# Editing a minibinder against 6-carboxy-5,6,7,8-tetrahydropterin synthase

The target is 6-carboxy-5,6,7,8-tetrahydropterin synthase from Acidobacteriota.

Target sequence: MTRRYQFAASHRLHSDQLSAEENRSLYGKCNNPYGHGHNYVVEVSVRGPVDEATGRTVDIVLLDELVRREVVQPFDHRNLNAEVDAFTKAVATSENLGFEICRRLKRNWKEVFPGEWPKLEKIRIGETARNIFEVGADEIE

Starting binder: NEYELKKELIELAKEDEKAADFANVLAFAVMPGKSNKEMEKIAKKFNLKKEKEFLKIFRKAKSLSPREKRLFLIMVMADLGELFEEFGYYYR

The two are predicted to dock like this:
């Protein structure tokens, strides 16, 4: 089962490891010092058997509470560079955001879903209709 | 209301690429709350034809409730996404 979530966040694509000229050349408009933003769409894919009594793969109330707490609330209406500790050193790309989201969900997964099932399968994050990044849950840690 | 302000902002953003870029900056500046003076300084850096009209929208958007500001932002970003594709460039 895949559930879709959204949050709006601003960022600047900037690396302290690059000169100002290199940052402007590499990131162009996305390096503007005032920042810019996206409506991020996050798809959380969960795998498990379908419960015979309920017909469900996952308790969506529990999943939504986890994703809201660990992903939506920390990022929504935030500037990622200034307000999210994960991006004090890492460039706030969709790639790095996808990895951070996956880490946050994995760290808290067994506290919410202590059994063998369900399992987190993957995260898909879109910053635009054309710019999408996908992280398999087994690709990190 | 937030829907009418979004429509006004998107009409201004259609002028050119710089107008669309500034509309994006403007929408995100409403809720964490850049001051009117800060936004005026930023707007000058974009060399906008209709700078005063943009700044009027910003001042009106600042008076929206927190829920209305959230809806304003979401709607603006959806419409700008389509507009950026029409201009033929991608946006990270």
């Amino acid at each position: 089962m895949t559930r879709r979530y959204q949050f709006a966040a601003s960022h600047r694509l900037h690396s302290d490891q690059l000169s100002a000229e290199e940052n402007r050349s590499l990131y162009g408009k996305c390096n503007n010092p005032y920042g810019h933003g996206h409506n991020y769409v996050v798809e959380v894919s969960v795998r498990g058997p379908v419960d015979e009594a309920t017909g469900r793969t996952v308790d969506i109330v529990l999943l939504d509470e986890l994703v809201r707490r660990e992903v939506v609330q920390p990022f929504d209406h935030r500037n990622l560079n200034a307000e999210v500790d994960a991006f004090t050193k890492a460039v706030a790309t969709s790639e790095n955001l996808g990895f951070e989201i996956c880490r946050r969900l994995k760290r808290n997964w067994k506290e919410v879903f202590p059994g063998e099932w369900p399992k987190l399968e993957k995260i898909r994050i879109g910053e635009t209709a054309r710019n999408i990044f996908e992280v398999g849950a087994d690709e990190i840690e | 209301n937030e829907y009418e302000l979004k429509k006004e902002l998107i009409e201004l953003a259609k002028e050119d690429e710089k107008a669309a870029d500034f509309a994006n900056v403007l929408a995100f500046a409403v809720m964490p709350g850049k001051s009117n003076k800060e936004m005026e300084k930023i707007a000058k850096k974009f060399n906008l034809k209709k700078e005063k009209e943009f700044l009027k929208i910003f001042r009106k958007a600042k008076s929206l409730s927190p829920r209305e500001k959230r809806l304003f932002l979401i709607m603006v970003m959806a419409d700008l996404g389509e507009l950026f594709e029409e201009f033929g460039y991608y946006y990270r």

All the structures and binding effects described here are computed, and none has been measured.

## Trial 1: F46->K

The binder's F46, in helix 3, only grazes the target's Y34. Per the prediction, F46->K appears to compromise binding, so the starting design remains the baseline.

K46 finds no lasting partner, and the binder shifts, pulling its N24 away from the target's H36 and G37. Since the phenylalanine has so little contact with the target, its job may be to support the binder's own fold.

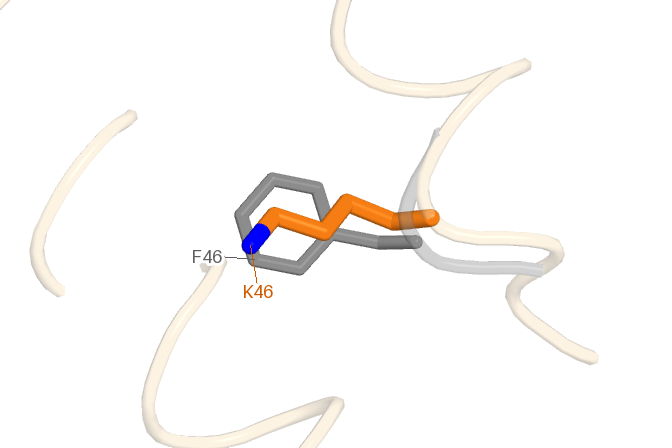
F46->K, with the old binder laid onto the new pose; close-ups show the old side chain in gray, the new in orange and target residues in blue, though none is near enough here. Here and below, any dashes link polar atoms that lie close in one sampled model; the text goes by what most predictions agree on, which may be fewer bonds.

## Trial 2: V25->E

V25, in the binder's helix 2, sits lightly against the target's N32, Y34 and G35. If V25->E goes ahead, the baseline is predicted to be the better binder by far, so valine stays.

The variant cannot be placed on the target with confidence. One possibility is that a charged group is too costly in this partly sheltered spot.

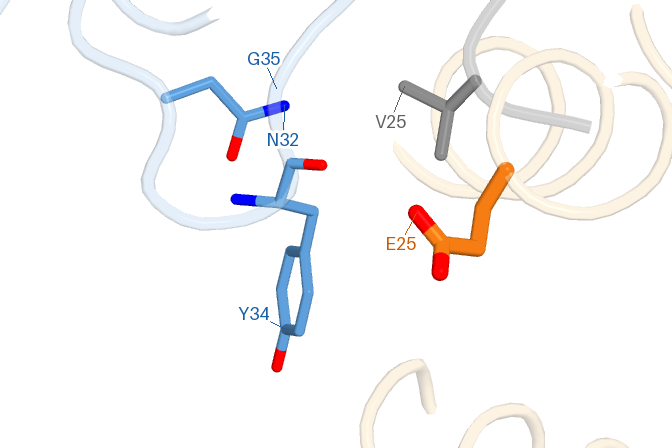
V25->E beside the target's N32, Y34 and G35.

## Trial 3: Y91->T

Y91, in the binder's C-terminal tail, rests on the target's H36 and makes a backbone hydrogen bond to N131. The computed verdict on Y91->T is roughly neutral for binding, and the baseline stands.

T91 still meets H36, but the bond to N131 is gone. Neither that bond nor the aromatic ring seems essential in this design.

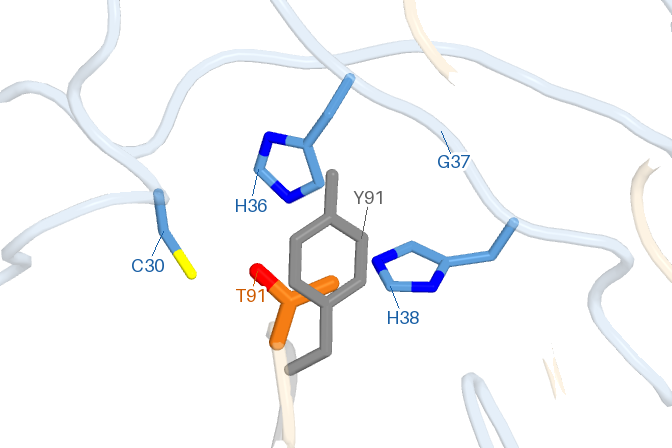
Y91->T with the target's C30, H36, G37 and H38.

## Trial 4: G81->V

G81 lies in the binder's helix 5 and makes no consistent contact with the target. What G81->V does to predicted binding, relative to the baseline, is improve it. The edit is carried forward.

V81 presses against the target's H36, and the pose changes. The binder's F28 reaches the target's Y34, and binder R70 hydrogen-bonds to the backbone of target H77, though it also nears the target's positive R78. The binder's E17 and D21 give up their salt bridges to target K29. Valine probably helps by supplying a nonpolar surface for the histidine ring, and replacing a flexible glycine may also steady the helix.

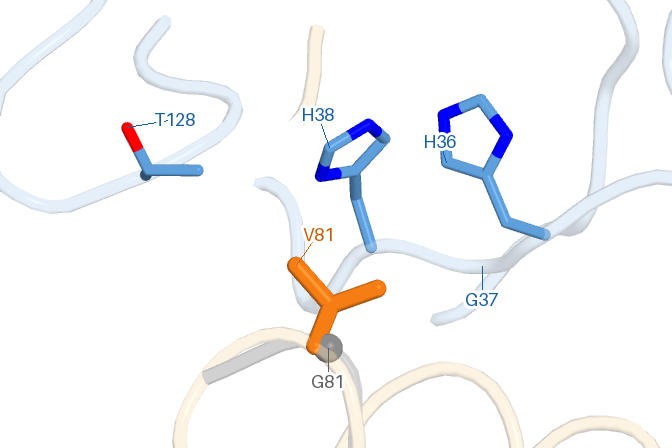
G81->V near the target's H36, G37, H38 and T128, with the old binder laid onto the new pose.

## Trial 5: D79->E

D79, also in helix 5, hydrogen-bonds to the target's N39. The modelled effect of D79->E on binding, judged against the baseline, is a reduction, and the edit is dropped.

E79 loses hold of N39. The binder moves, recovering its salt bridges to target K29 while its F28 leaves target Y34. Glutamate keeps the charge but is one carbon longer, which likely puts the carboxylate in an unhelpful place.

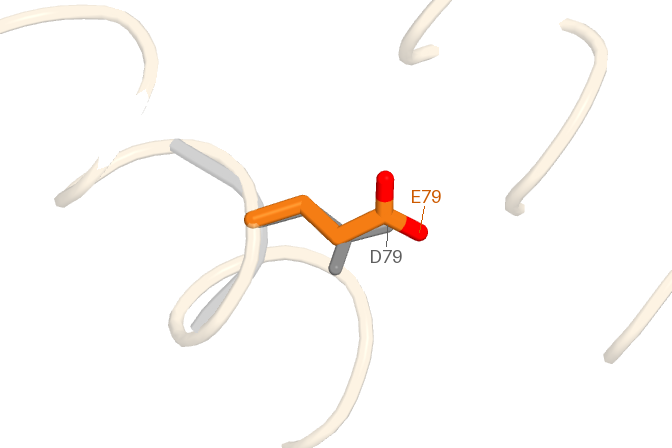
D79->E, with the old binder laid onto the new pose and no target residue close enough to draw.

## Trial 6: L71->H

The binder's L71, earlier in helix 5, leans on the target's H77. Here's my read on the prediction for L71->H: probably a gain in affinity. The baseline becomes G81->V/L71->H.

H71 keeps the contact with H77, and the binder's I74 now also touches the target's R78. A polar ring may suit this patch better than leucine's greasy branches, though the contacts change too little to be sure.

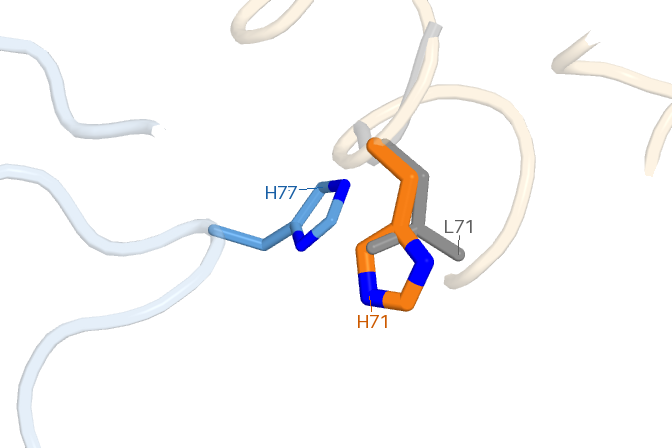
L71->H against the target's H77.

## Trial 7: R92->Q

R92, the binder's C-terminal residue, makes backbone hydrogen bonds to the target's H11, H36 and H38, and salt bridges to its E95 and E127. Going by the computation, R92->Q appears to weaken binding, so arginine stays.

Q92 lies against the target's L13 and C30 and keeps the bonds to H36 and H38, but loses H11 and the salt bridges. A neutral amide cannot balance the glutamates' negative charge, which is the likely cost.

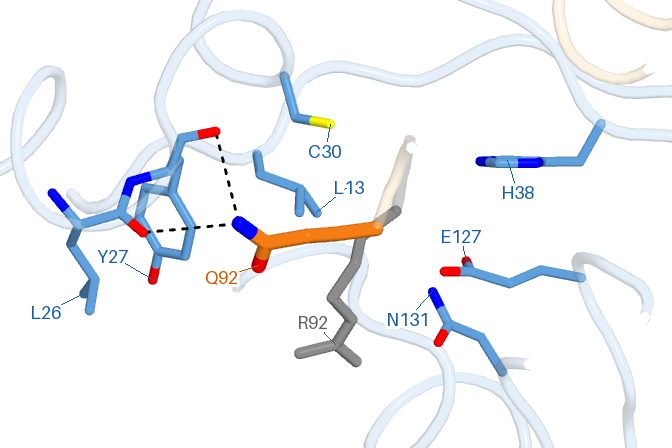
R92->Q among target residues including L13, C30, H38 and E127.

## Trial 8: A78->Y

A78, in helix 5, nestles against the target strand formed by G37, H38 and N39. Should A78->Y go ahead, the baseline is expected to bind far better than the variant. The edit is set aside.

Y78 leaves that stretch and hydrogen-bonds to the target's Q6. The binder is repositioned, its F28 losing target Y34 and its R70 losing a salt bridge to target E83. There seems to be room for a methyl group where helix meets strand, but not for a large ring.

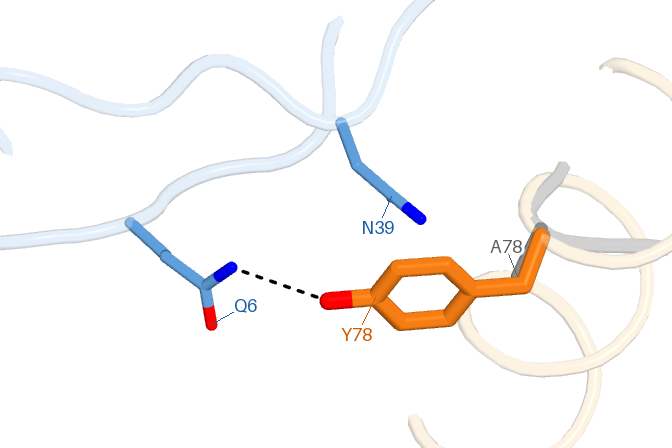
A78->Y with the target's Q6 and N39, the old binder laid onto the new pose.

## Trial 9: R92->H

The binder's R92 pairs with the target's E95 and E127 while making backbone bonds to H11, H36 and H38. The predicted verdict on R92->H is strongly destabilizing for binding, and the baseline is unchanged.

H92 preserves the backbone bonds, touches the target's C30 and adds a hydrogen bond to N131, yet forms no salt bridge. Histidine is shorter than arginine and mostly uncharged at neutral pH. Hydrogen bonds apparently cannot stand in for the charge pairing.

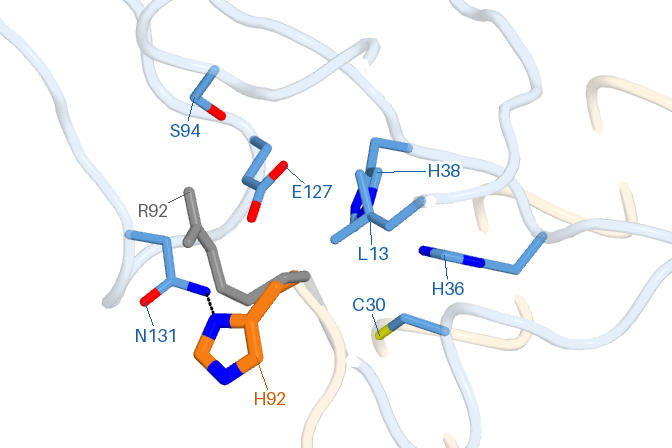
R92->H among target residues including C30, H36, H38, E127 and N131.

## Trial 10: H71->A

The binder's H71, introduced in trial 6, sits against the target's H77. Relative to the baseline, what H71->A does to modelled binding is improve it. The baseline is now G81->V/L71->A, counted from the start.

A71 still reaches H77, while binder I74 lets go of target R78, so that contact looks dispensable. Leucine, histidine and alanine all touch H77, and the contacts do not explain their order. Alanine's small size and strong preference for helices may both help.

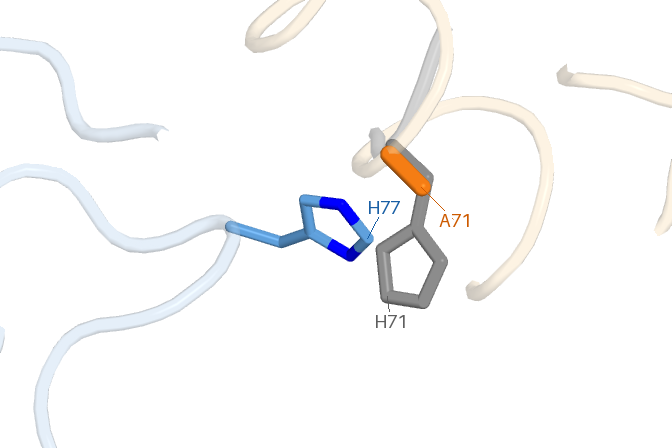
H71->A next to the target's H77.

## Trial 11: L73->A

L73, in helix 5, touches the target's A8 and H77 in the starting design but has no regular partner in the baseline. The effect of L73->A on predicted binding is a reduction, so leucine is retained.

A73 has no regular partner either. Elsewhere, the binder's N24, V25 and R70 pick up contacts with the target's G35, Y34 and H77 respectively, while binder Y90 loses a backbone hydrogen bond to target K29. The cause is probably indirect, perhaps looser packing within the binder.

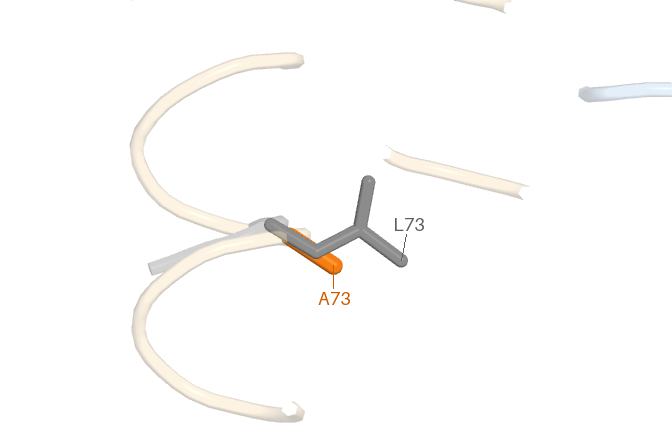
L73->A, with no target residue near enough to draw.

## Trial 12: E82->D

E82, in helix 5, hydrogen-bonds to the target's N39. My read on the modelled E82->D variant: probably no real difference in affinity. The baseline keeps E82.

D82 makes the same bond, and the binder's V81 gains a contact with the target's G37. Unlike position 79, this position seems able to reach N39 with an acid of either length.

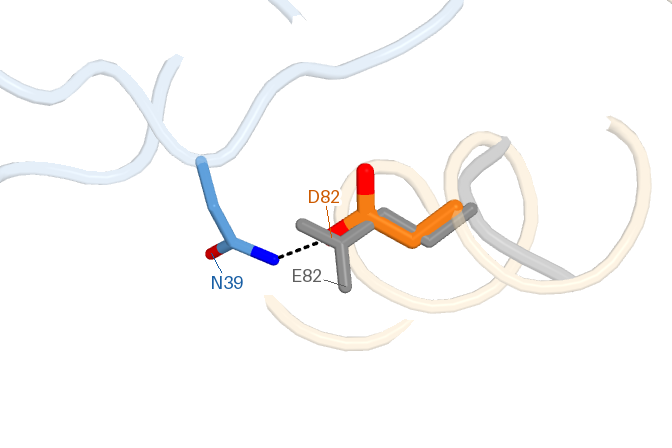
E82->D beside the target's N39.

## Trial 13: E85->L

E85, toward the end of helix 5, lies against the target's T128. Per the prediction, E85->L appears to compromise binding severely, and it is not kept.

No reliable pose emerges, so there are no new contacts to interpret. The target's R130 is nearby, and the site may prefer an acidic or polar side chain to a hydrocarbon.

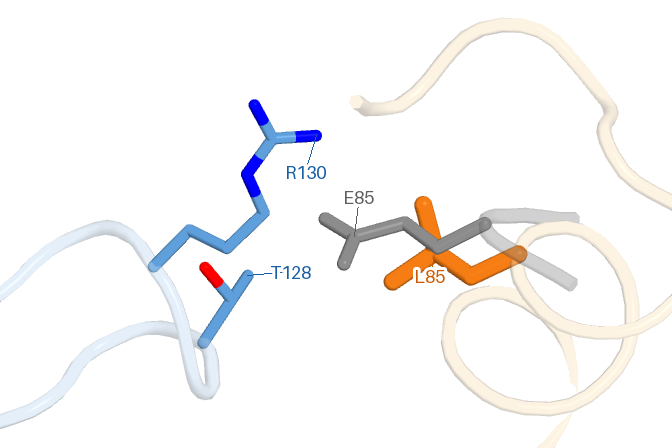
E85->L near the target's T128 and R130.

## Trial 14: Y89->L

Y89, in the binder's tail, just brushes the target's K29. If Y89->L goes ahead, the variant is expected to roughly match the baseline as a binder. Tyrosine stays.

L89 makes no persistent contact with the target, suggesting that the light touch on K29 contributes little.

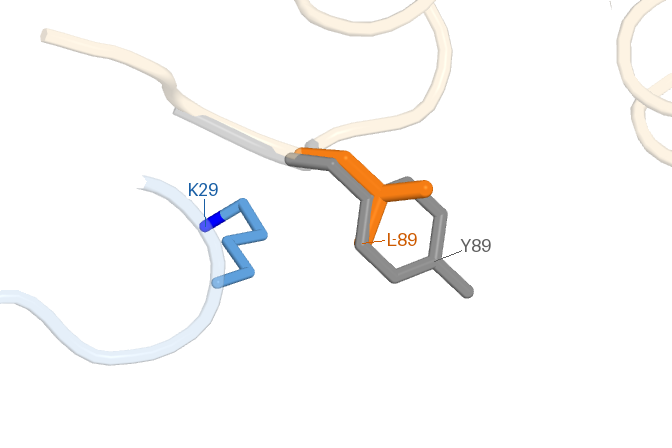
Y89->L by the target's K29.

## Trial 15: D79->N

The binder's D79 hydrogen-bonds to the target's N39, and this edit swaps its carboxylate for an amide of similar size. The computed verdict on D79->N is strongly destabilizing for binding, so aspartate remains.

N79 still bonds to N39, so the contacts do not account for the loss. Glutamate keeps the charge and asparagine keeps the shape, yet each falls short, which suggests that the position needs the two properties together.

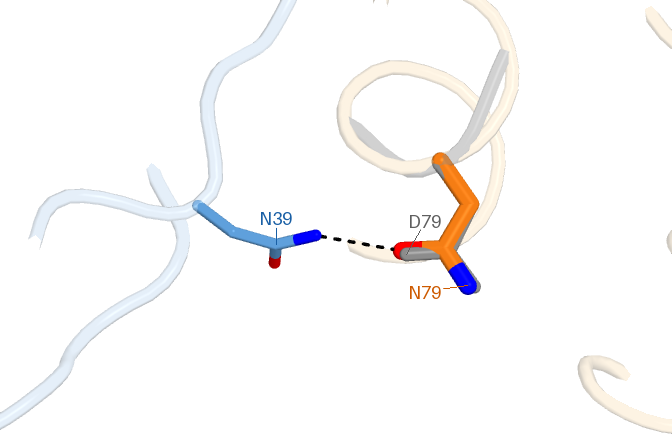
D79->N facing the target's N39.

## Trial 16: R92->I

R92 ties the binder's tail to the target's H11, H36, H38, E95 and E127. What R92->I does to predicted binding, relative to the baseline, is reduce it sharply. The edit is discarded.

I92 settles against the target's Y27 and C30, without the salt bridges or backbone bonds. Helix 5 is affected too: the binder's M77 loses target G35, and its V81 loses target H36. All three replacements for arginine lose the salt bridges, pointing to charge as a shared cause.

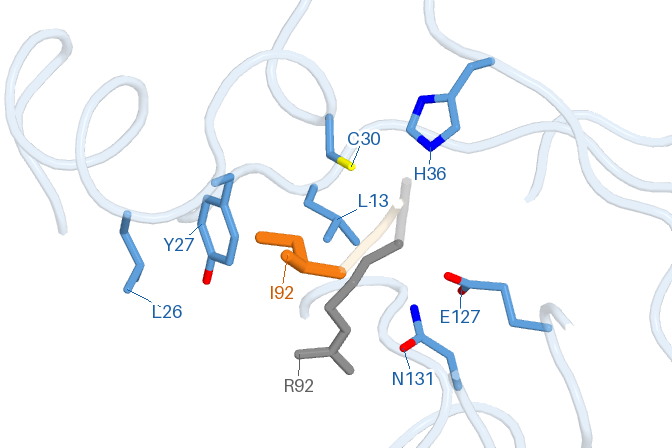
R92->I among target residues including Y27, C30, H36 and E127.

## The resulting design: G81->V/L71->A

The best design carries G81->V/L71->A. It is predicted to bind far better than the starting design, and its interface is modelled with confidence.

Final binder: NEYELKKELIELAKEDEKAADFANVLAFAVMPGKSNKEMEKIAKKFNLKKEKEFLKIFRKAKSLSPREKRAFLIMVMADLVELFEEFGYYYR

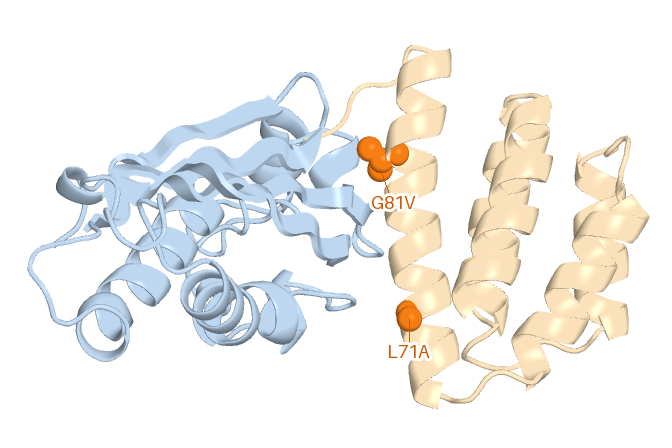
The whole final complex, with the target in pale blue, the binder in pale orange and the changed side chains, A71 and V81, as orange spheres.

## What this target wants from a binder

The predictions favor a helix laid closely along the target's strands at A8 to S10 and H36 to N39. The binder's I74 and M77 supply nonpolar packing there, although neither is tested by an edit. Binder position 78 favors a small side chain, position 81 favors valine over glycine against target H36, and position 71 does best with alanine beside target H77.

The polar preferences are more specific. Binder position 79 favors aspartate next to target N39, while position 82 accepts either acid. At the C-terminus, the predictions favor arginine at 92, whose long, positive side chain reaches the target's E95 and E127. The binder's Y89 and Y91 each tolerate the smaller replacement tried.

The changes to avoid, by these predictions, are bulk at binder position 78, a longer or neutral side chain at 79, loss of the positive charge at 92 and leucine at 85. They also favor keeping the binder's hydrophobic V25, F46 and L73, even though these make little direct contact with the target.